Biochemist: The target is a bacterial GIY-YIG nuclease family protein, possibly a single domain of it, and the binder is a 76-residue minibinder.

The target sequence is MPRKYSFYVYILANSTYTVFYTGVTNDLDKRIWQHKRKESKFTSKYNCDILLYYEHFTYIQNAIAREKQLKKWKREWKIQLIKTMNPEMIDLAKDWYKDAL

The starting binder is ETPDEKRLKEHQVLMRAIVKESFADNGKKLSKKETEEIFQFLFSEVEKETLGKGTSPVQKYVLFVQYLNEYVEEQQ

The two are predicted to dock like this:
């Protein structure tokens, strides 16, 4: 099969939904697992590991531009965006890693 | 110089720019010297992590942005 590149911009929350984290990755499954295992390179001040939202891109420059845009958005704007995909604001990745546990 | 090495050098210009912009977005204007020091630190960490793994220039750029995001969060 031909190799395809995919990029994702995503939004996480902490367990109390008081802090949002926006990031970018070329491997969403692996990156969310890293957040859930707290394997980030630099220690995060908040434990954001609940996947609320993600967008797919085929070009890295578009993903990075979107990530920068979303990082600047106020919380209410992020919540409205999240609800277009995830109206109940549940962890979209809750069942992704059942076999790894 | 390989094509991957050329692309990585081109991306390094963008990496410096995004370092400066990320700190500015968080209320801190970096000097040129500060930007370079942070870039060199984060880029060296990307190189350490990707050594021997066949990581493409695009994948290294993504990893750099991830490290930068985490680094900026740690500083705040």
């Amino acid at each position: 099969m031909p190799r395809k590149y995919s990029f994702y911009v995503y939004i996480l929350a902490n367990s109390t939904y008081t802090v949002f984290y926006t990031g970018v990755t070329n491997d969403l499954d692996k990156r969310i697992w890293q957040h859930k295992r707290k394997e980030s390179k630099f220690t995060s001040k908040y434990n954001c590991d609940i996947l609320l939202y993600y967008e797919h891109f085929t070009y890295i420059q578009n993903a990075i531009a979107r990530e920068k845009q979303l990082k600047k958005w106020k919380r209410e704007w992020k919540i409205q965006l999240i609800k277009t995909m995830n109206p109940e604001m549940i962890d979209l990745a809750k069942d992704w890693y059942k076999d790894a546990l | 110089e390989t094509p991957d090495e050329k692309r990585l050098k081109e991306h390094q210009v963008l990496m410096r720019a995004i370092v400066k912009e990320s700190f500015a977005d968080n209320g801190k204007k970096l000097s040129k010297k500060e930007t370079e020091e942070i870039f060199q630190f984060l880029f060296s960490e990307v190189e350490k992590e990707t050594l021997g793994k066949g990581t493409s220039p695009v994948q290294k750029y993504v990893l750099f942005v991830q490290y930068l995001n985490e680094y900026v969060e740690e500083q705040q």

What does the site look like?

Structural biologist: The target offers strand residues such as F7, V24 and T25, and a helical face bearing I60, I64, E67, K68, K71 and K72. Its N26, R31 and a loop from S40 to Y46 also belong to the site. The binder meets it mainly through helix 3, with helices 1 and 2 contributing. All structures and binding effects here are computed predictions, not laboratory measurements.

Biochemist: The starting binder is our reference until a mutation improves on it. In the first step, will V to R at position 65 let it engage the target more strongly?

Structural biologist: No, less strongly, by prediction. V65, on helix 3, rests against the target's V24 and I64. The arginine variant cannot be placed reliably, so there are no new contacts to explain the loss. Valine stays.

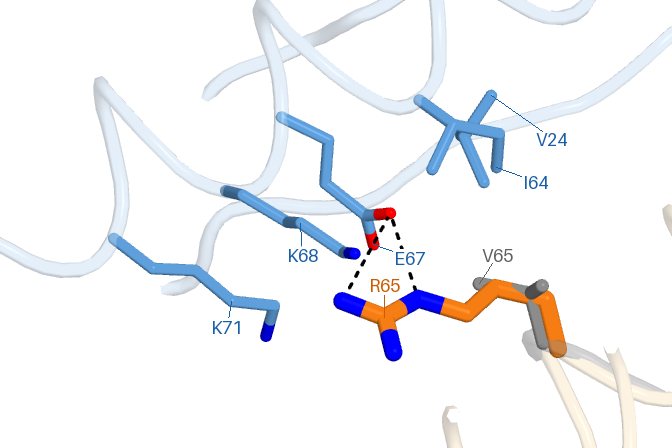
V to R at position 65 near target V24, I64 and E67, with the old side chain gray, the new one orange and target residues blue. The close-ups each come from a single predicted structure, whose polar contacts are dashed; the description keeps to bonds found in a majority of the models.

Biochemist: Does Q to N at position 59 reduce the binder's affinity?

Structural biologist: No, it raises the predicted affinity. Q59, on helix 3, only grazes the target's N26, whereas the shorter asparagine hydrogen-bonds to it, probably because its amide is better placed. Elsewhere, binder E74 gains a hydrogen bond to the backbone of target T43, and binder D25 loses its salt bridge to target K68. This becomes the reference.

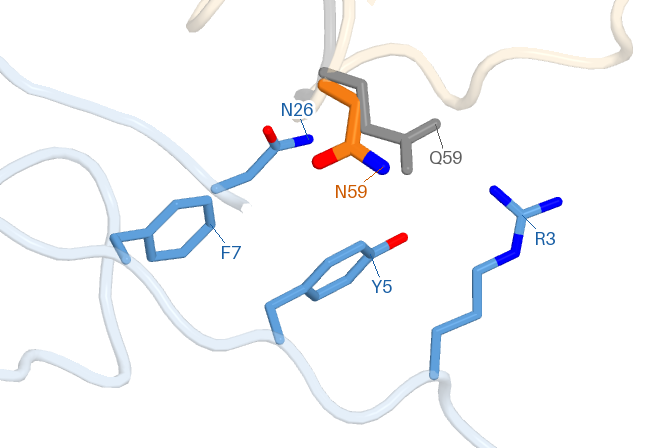
Q to N at position 59, with target Y5, F7 and N26.

Biochemist: Does E to K at position 21 strengthen the binder's hold?

Structural biologist: No, modelled binding gets weaker. E21, on helix 1, forms a salt bridge with the target's K68. Lysine gives that up and puts a positive charge near target K72, which probably repels it. The reference keeps glutamate.

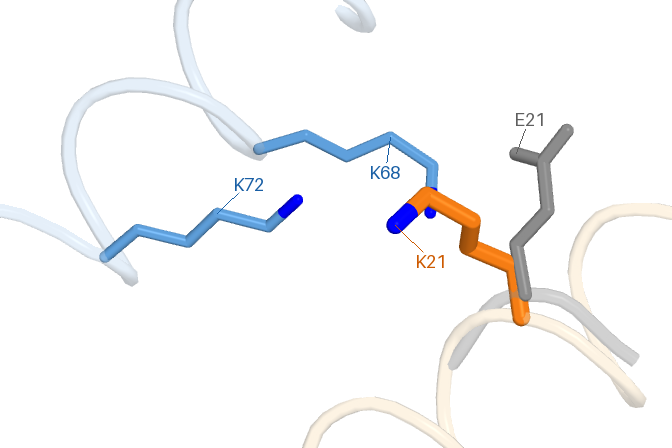
E to K at position 21, with target K68 and K72.

Biochemist: Is V to D at position 58 a favourable change for binding?

Structural biologist: Yes, it is predicted to be highly favourable. V58, on helix 3, touches the target's Y5, F7 and I60, and aspartate retains F7 and I60. Binder N59 also settles against target N26, while binder D25 loses its salt bridge to target K72. These contacts don't explain so large a gain. D58 is carried forward.

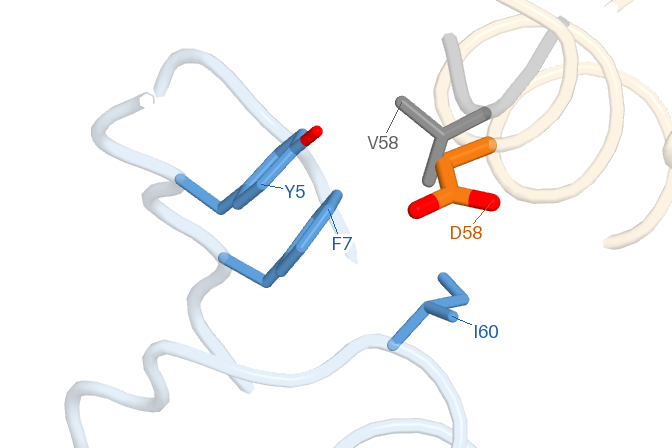
V to D at position 58, with target Y5, F7 and I60.

Biochemist: Will Y to I at position 67 let the binder engage more strongly?

Structural biologist: No, far less strongly in the prediction. The Y67 ring, on helix 3, lies against K41 and F42 in the target's loop, while isoleucine makes no lasting contact. Binder F41 and L42 lose target F42 too, suggesting that the ring supports a whole hydrophobic cluster. Tyrosine stays.

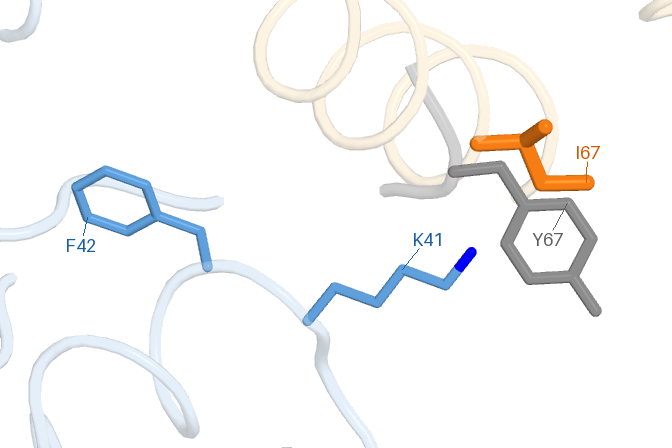
Y to I at position 67, with target K41 and F42.

Biochemist: Does V to N at position 65 reduce affinity?

Structural biologist: Yes, computed affinity falls. Asparagine still touches the target's I64 and adds a hydrogen bond to its E67, but loses valine's contact with its V24. The salt bridge from binder E21 to target K68 also goes. The new bond apparently cannot repay those losses, and the reference stands.

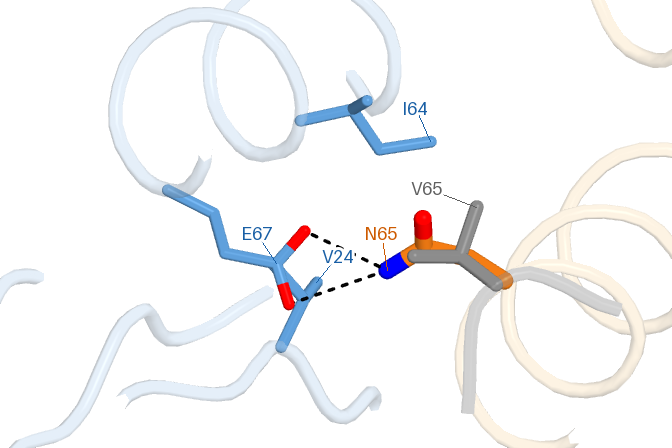
V to N at position 65, with target V24, I64 and E67.

Biochemist: Does Q to M at position 66 strengthen the hold?

Structural biologist: No, predicted binding stays roughly where it is. Q66, on helix 3, hydrogen-bonds to the target's T25 and V24 backbone and leans on its R31. Methionine loses those bonds but fits against T25 and R31, so packing may compensate. Glutamine is kept.

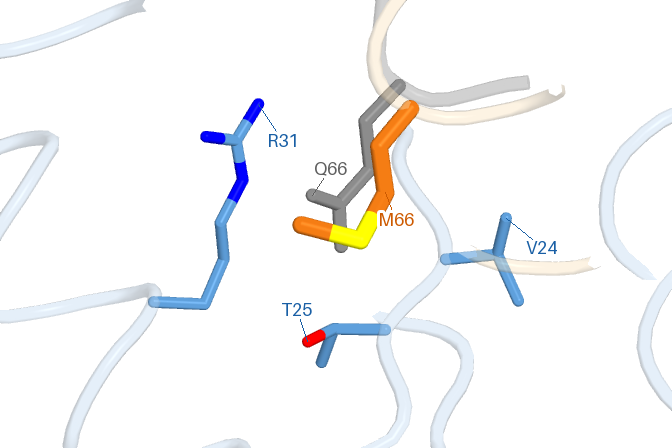
Q to M at position 66, with target V24, T25 and R31.

Biochemist: Is E to S at position 45 favourable?

Structural biologist: No, it is predicted to be very unfavourable. E45, on helix 2, lies along the target's K41 and pairs with its charge. Serine, short and neutral, has no stable contact, and binder F41 and L42 come away from target F42. Glutamate seems to help secure that loop, and it stays.

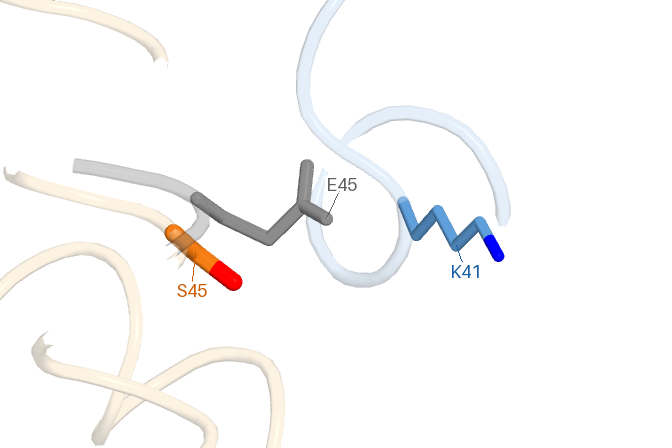
E to S at position 45, with target K41.

Biochemist: Will I to D at position 18 make the binder engage more strongly?

Structural biologist: Yes, more strongly, as modelled. I18, on helix 1, simply rests against the target's K68, whereas aspartate forms a salt bridge with it. An acid plausibly suits this lysine-rich part of the target. D18 joins the reference.

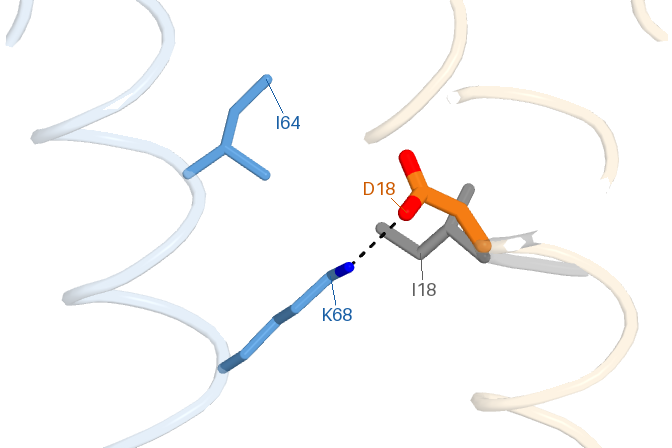
I to D at position 18, with target I64 and K68.

Biochemist: Does Y to M at position 71 reduce affinity?

Structural biologist: Yes, predicted affinity drops sharply. Y71, on helix 3, sits against the target's F42, and methionine fails to maintain that contact. Binder F41 and L42 also lose F42, and binder E45 no longer lies along target K41. A flexible chain seems a poor substitute for the ring, so tyrosine remains.

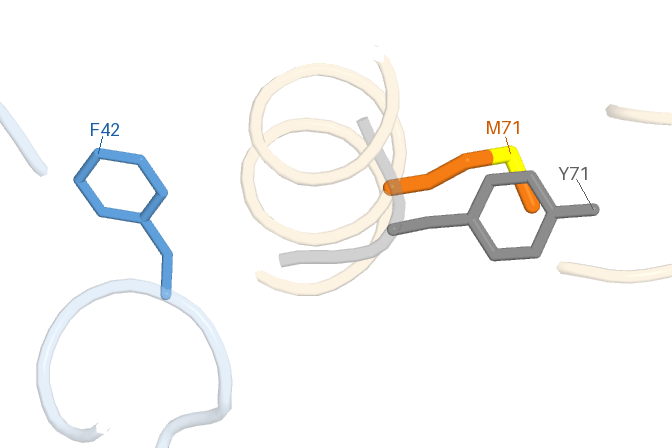
Y to M at position 71, with target F42.

Biochemist: Does N to Y at position 69 strengthen the hold?

Structural biologist: No, binding is expected to get much weaker. N69, on helix 3, hydrogen-bonds to the target's E67. Tyrosine also bonds to E67 and adds packing against it and target K71, so the contacts don't account for the drop. Its bulk may be hard to accommodate. Asparagine stays.

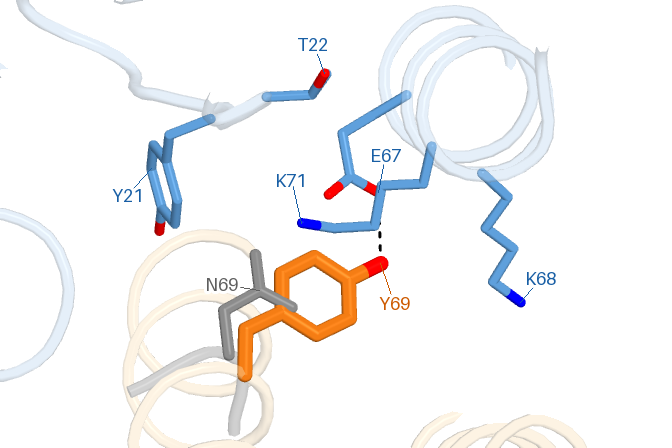
N to Y at position 69, with target Y21, E67 and K71.

Biochemist: Is D to Y at position 18 a favourable mutation?

Structural biologist: It is neutral in the prediction. The salt bridge to the target's K68 gives way to packing against its I64 and K68 and a hydrogen bond to its E67. That looks like an even trade, and the reference keeps aspartate.

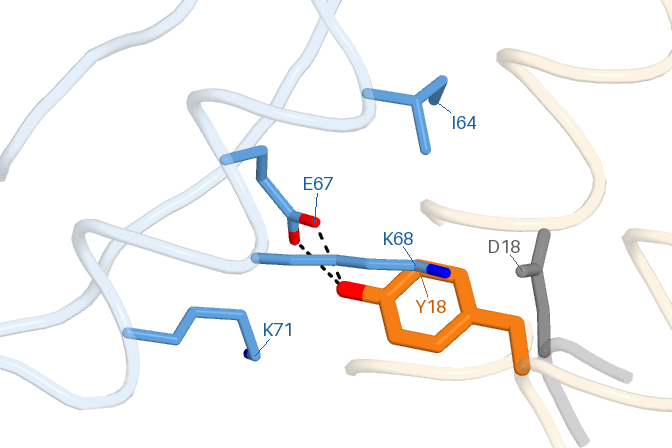
D to Y at position 18, with target I64, E67 and K68.

Biochemist: On the present reference, will V to R at position 65 let the binder engage more strongly?

Structural biologist: Yes, more strongly, according to the prediction. Arginine preserves valine's contacts with the target's V24 and I64 and adds a salt bridge to its E67. It also lies against target K68, despite their like charges.

Since the first step, where this mutation fares worse, the binder has acquired N59, D58 and D18. D18 might offset the nearby positive charge, but no variant isolates which difference matters. R65 is carried forward.

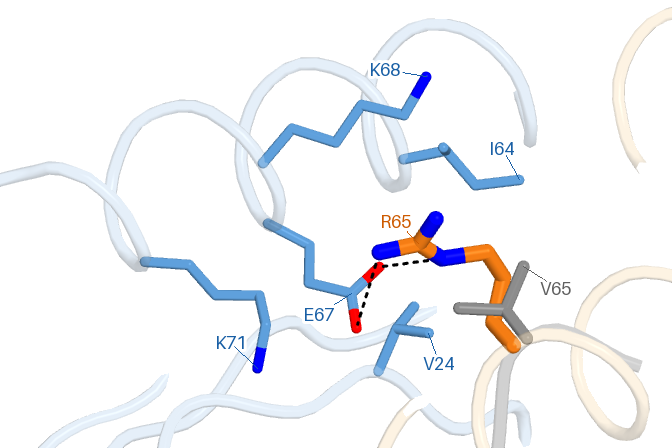
V to R at position 65, with target V24, I64, E67 and K68.

Biochemist: Does N to L at position 59 reduce affinity?

Structural biologist: No, computed affinity is about unchanged. Leucine cannot make asparagine's hydrogen bond to the target's N26, but still touches it and reaches target Y5, to which binder S56 now hydrogen-bonds. These gains may balance the loss. Asparagine is retained.

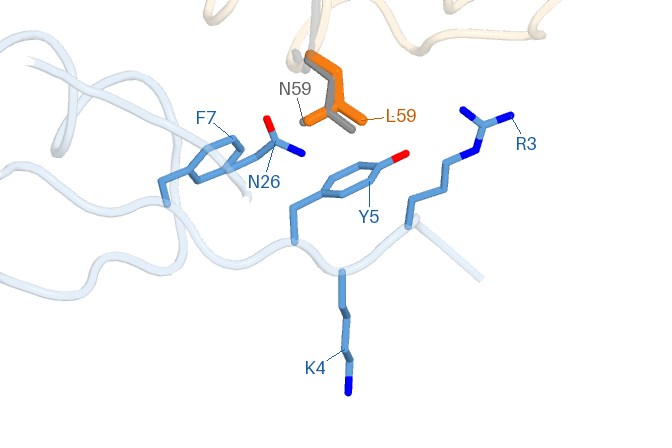
N to L at position 59, with target Y5, F7 and N26.

Biochemist: Does E to R at position 74 strengthen the hold?

Structural biologist: No, modelled binding stays about level. E74, near the end of helix 3, hydrogen-bonds to the backbone of target T43, while arginine leans on target F42 instead. Either charge seems acceptable here, and the reference is unchanged.

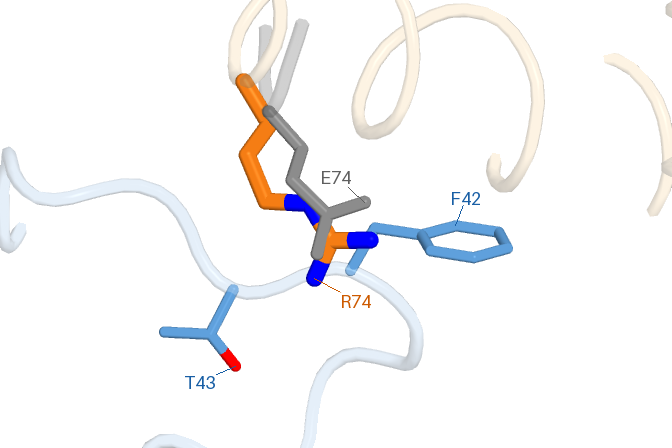
E to R at position 74, with target F42 and T43.

Biochemist: Is E to A at position 74 favourable?

Structural biologist: It is predicted to be neither favourable nor harmful. Alanine loses the backbone hydrogen bond and only brushes the target's F42 and T43. With nothing replacing it, that bond appears to contribute little. Glutamate stays.

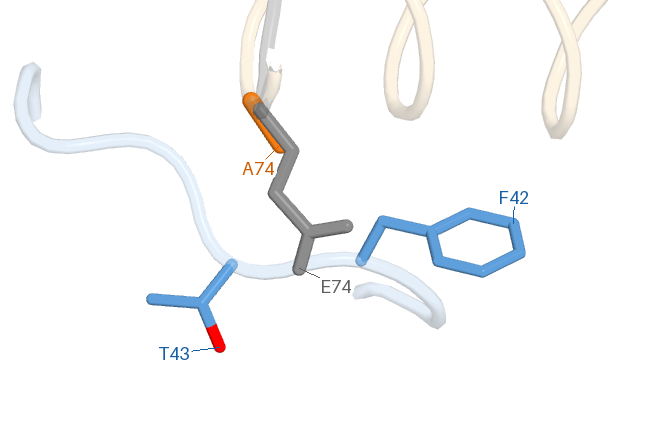
E to A at position 74, with target F42 and T43.

Biochemist: Will F to L at position 41 let the binder engage more strongly?

Structural biologist: No, about as strongly, by prediction. Binder F41, on helix 2, touches the target's F42, and leucine has no consistent contact. This part of the cluster therefore seems dispensable by itself. The reference keeps phenylalanine.

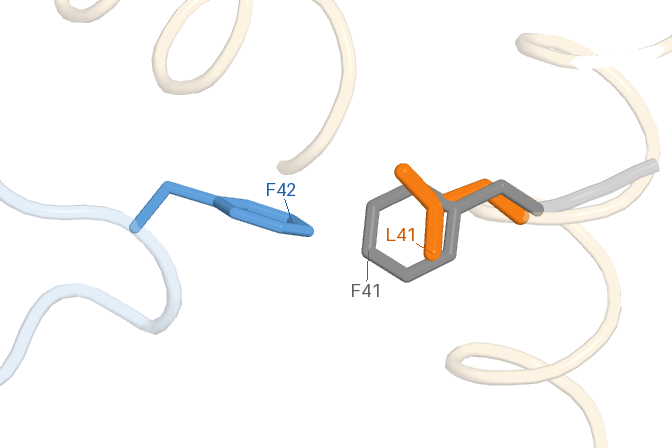
F to L at position 41, with target F42.

Biochemist: Does F to Y at position 41 reduce affinity?

Structural biologist: No, it leaves expected affinity much as it is. Tyrosine meets the target's F42 as phenylalanine does, and its hydroxyl finds no evident partner on the target. Phenylalanine again stays.

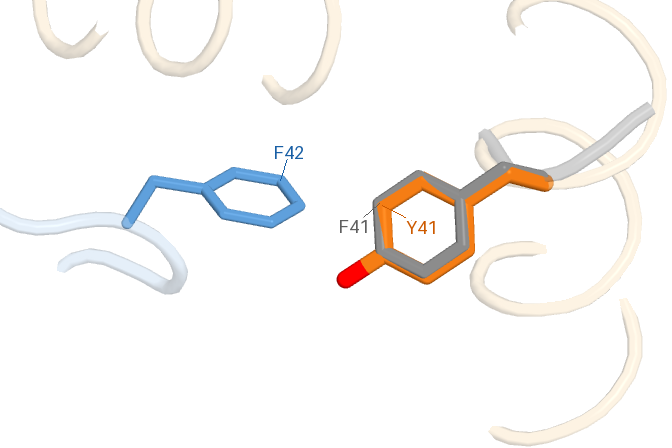
F to Y at position 41, with target F42.

Biochemist: Does N to F at position 69 strengthen the hold?

Structural biologist: No, predicted binding gets far weaker. Phenylalanine touches the target's K71 but loses the hydrogen bond to its E67, and binder F41 and L42 slip off target F42. Since tyrosine keeps that bond and also fares badly, ring size is the likelier shared problem. Asparagine remains.

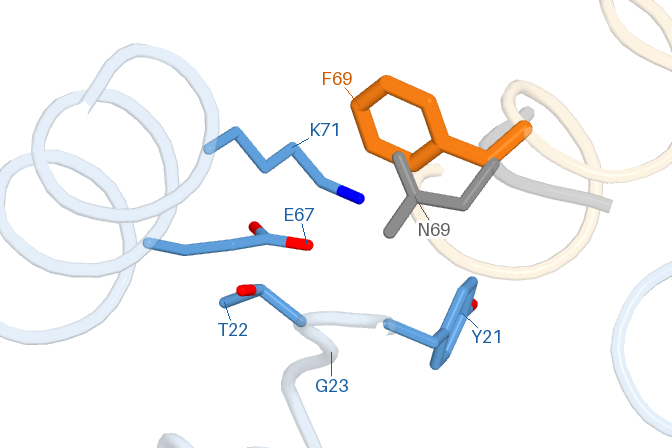
N to F at position 69, with target Y21, E67 and K71.

Biochemist: Which design comes out best overall?

Structural biologist: The one combining I to D at position 18, V to D at position 58, Q to N at position 59 and V to R at position 65. It is predicted to bind far better than the start, with a confidently modelled interface.

Its sequence is ETPDEKRLKEHQVLMRADVKESFADNGKKLSKKETEEIFQFLFSEVEKETLGKGTSPDNKYVLFRQYLNEYVEEQQ

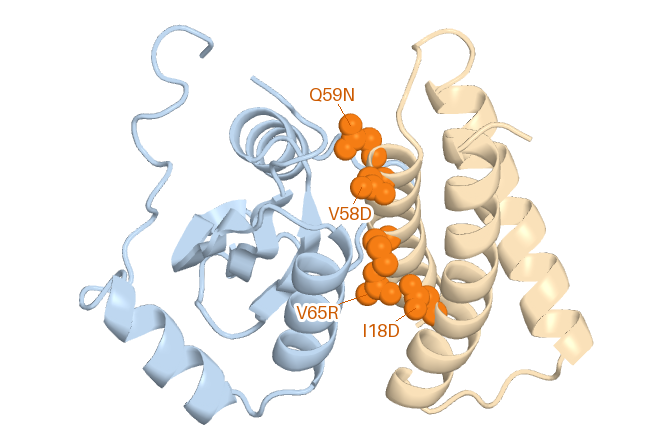
The whole final complex, with the target pale blue, the binder pale orange and side chains that differ from the start as orange spheres.

Biochemist: So what does this target want from a binder?

Structural biologist: Around the target's K41 and F42, the predictions favour aromatic rings at binder positions 67 and 71 and glutamate at 45. Facing its K68 and K72, they favour acids at 18 and 21, though tyrosine serves about equally at 18. They prefer aspartate to valine at 58, beside target F7 and I60, and accept asparagine or leucine at 59, beside target N26. Position 65 does best with a side chain reaching target V24 and I64, and arginine, which also pairs with target E67, helps only in the later background.

Binder E70 links target R31 to the loop, and binder Y61 and V62 cover target I60, but no step tests them. Positions 41, 66 and 74 tolerate the substitutions tried. The predictions argue against lysine at 21, asparagine at 65, a bulky ring replacing asparagine at 69, and giving up the glutamate at 45 or the rings at 67 and 71.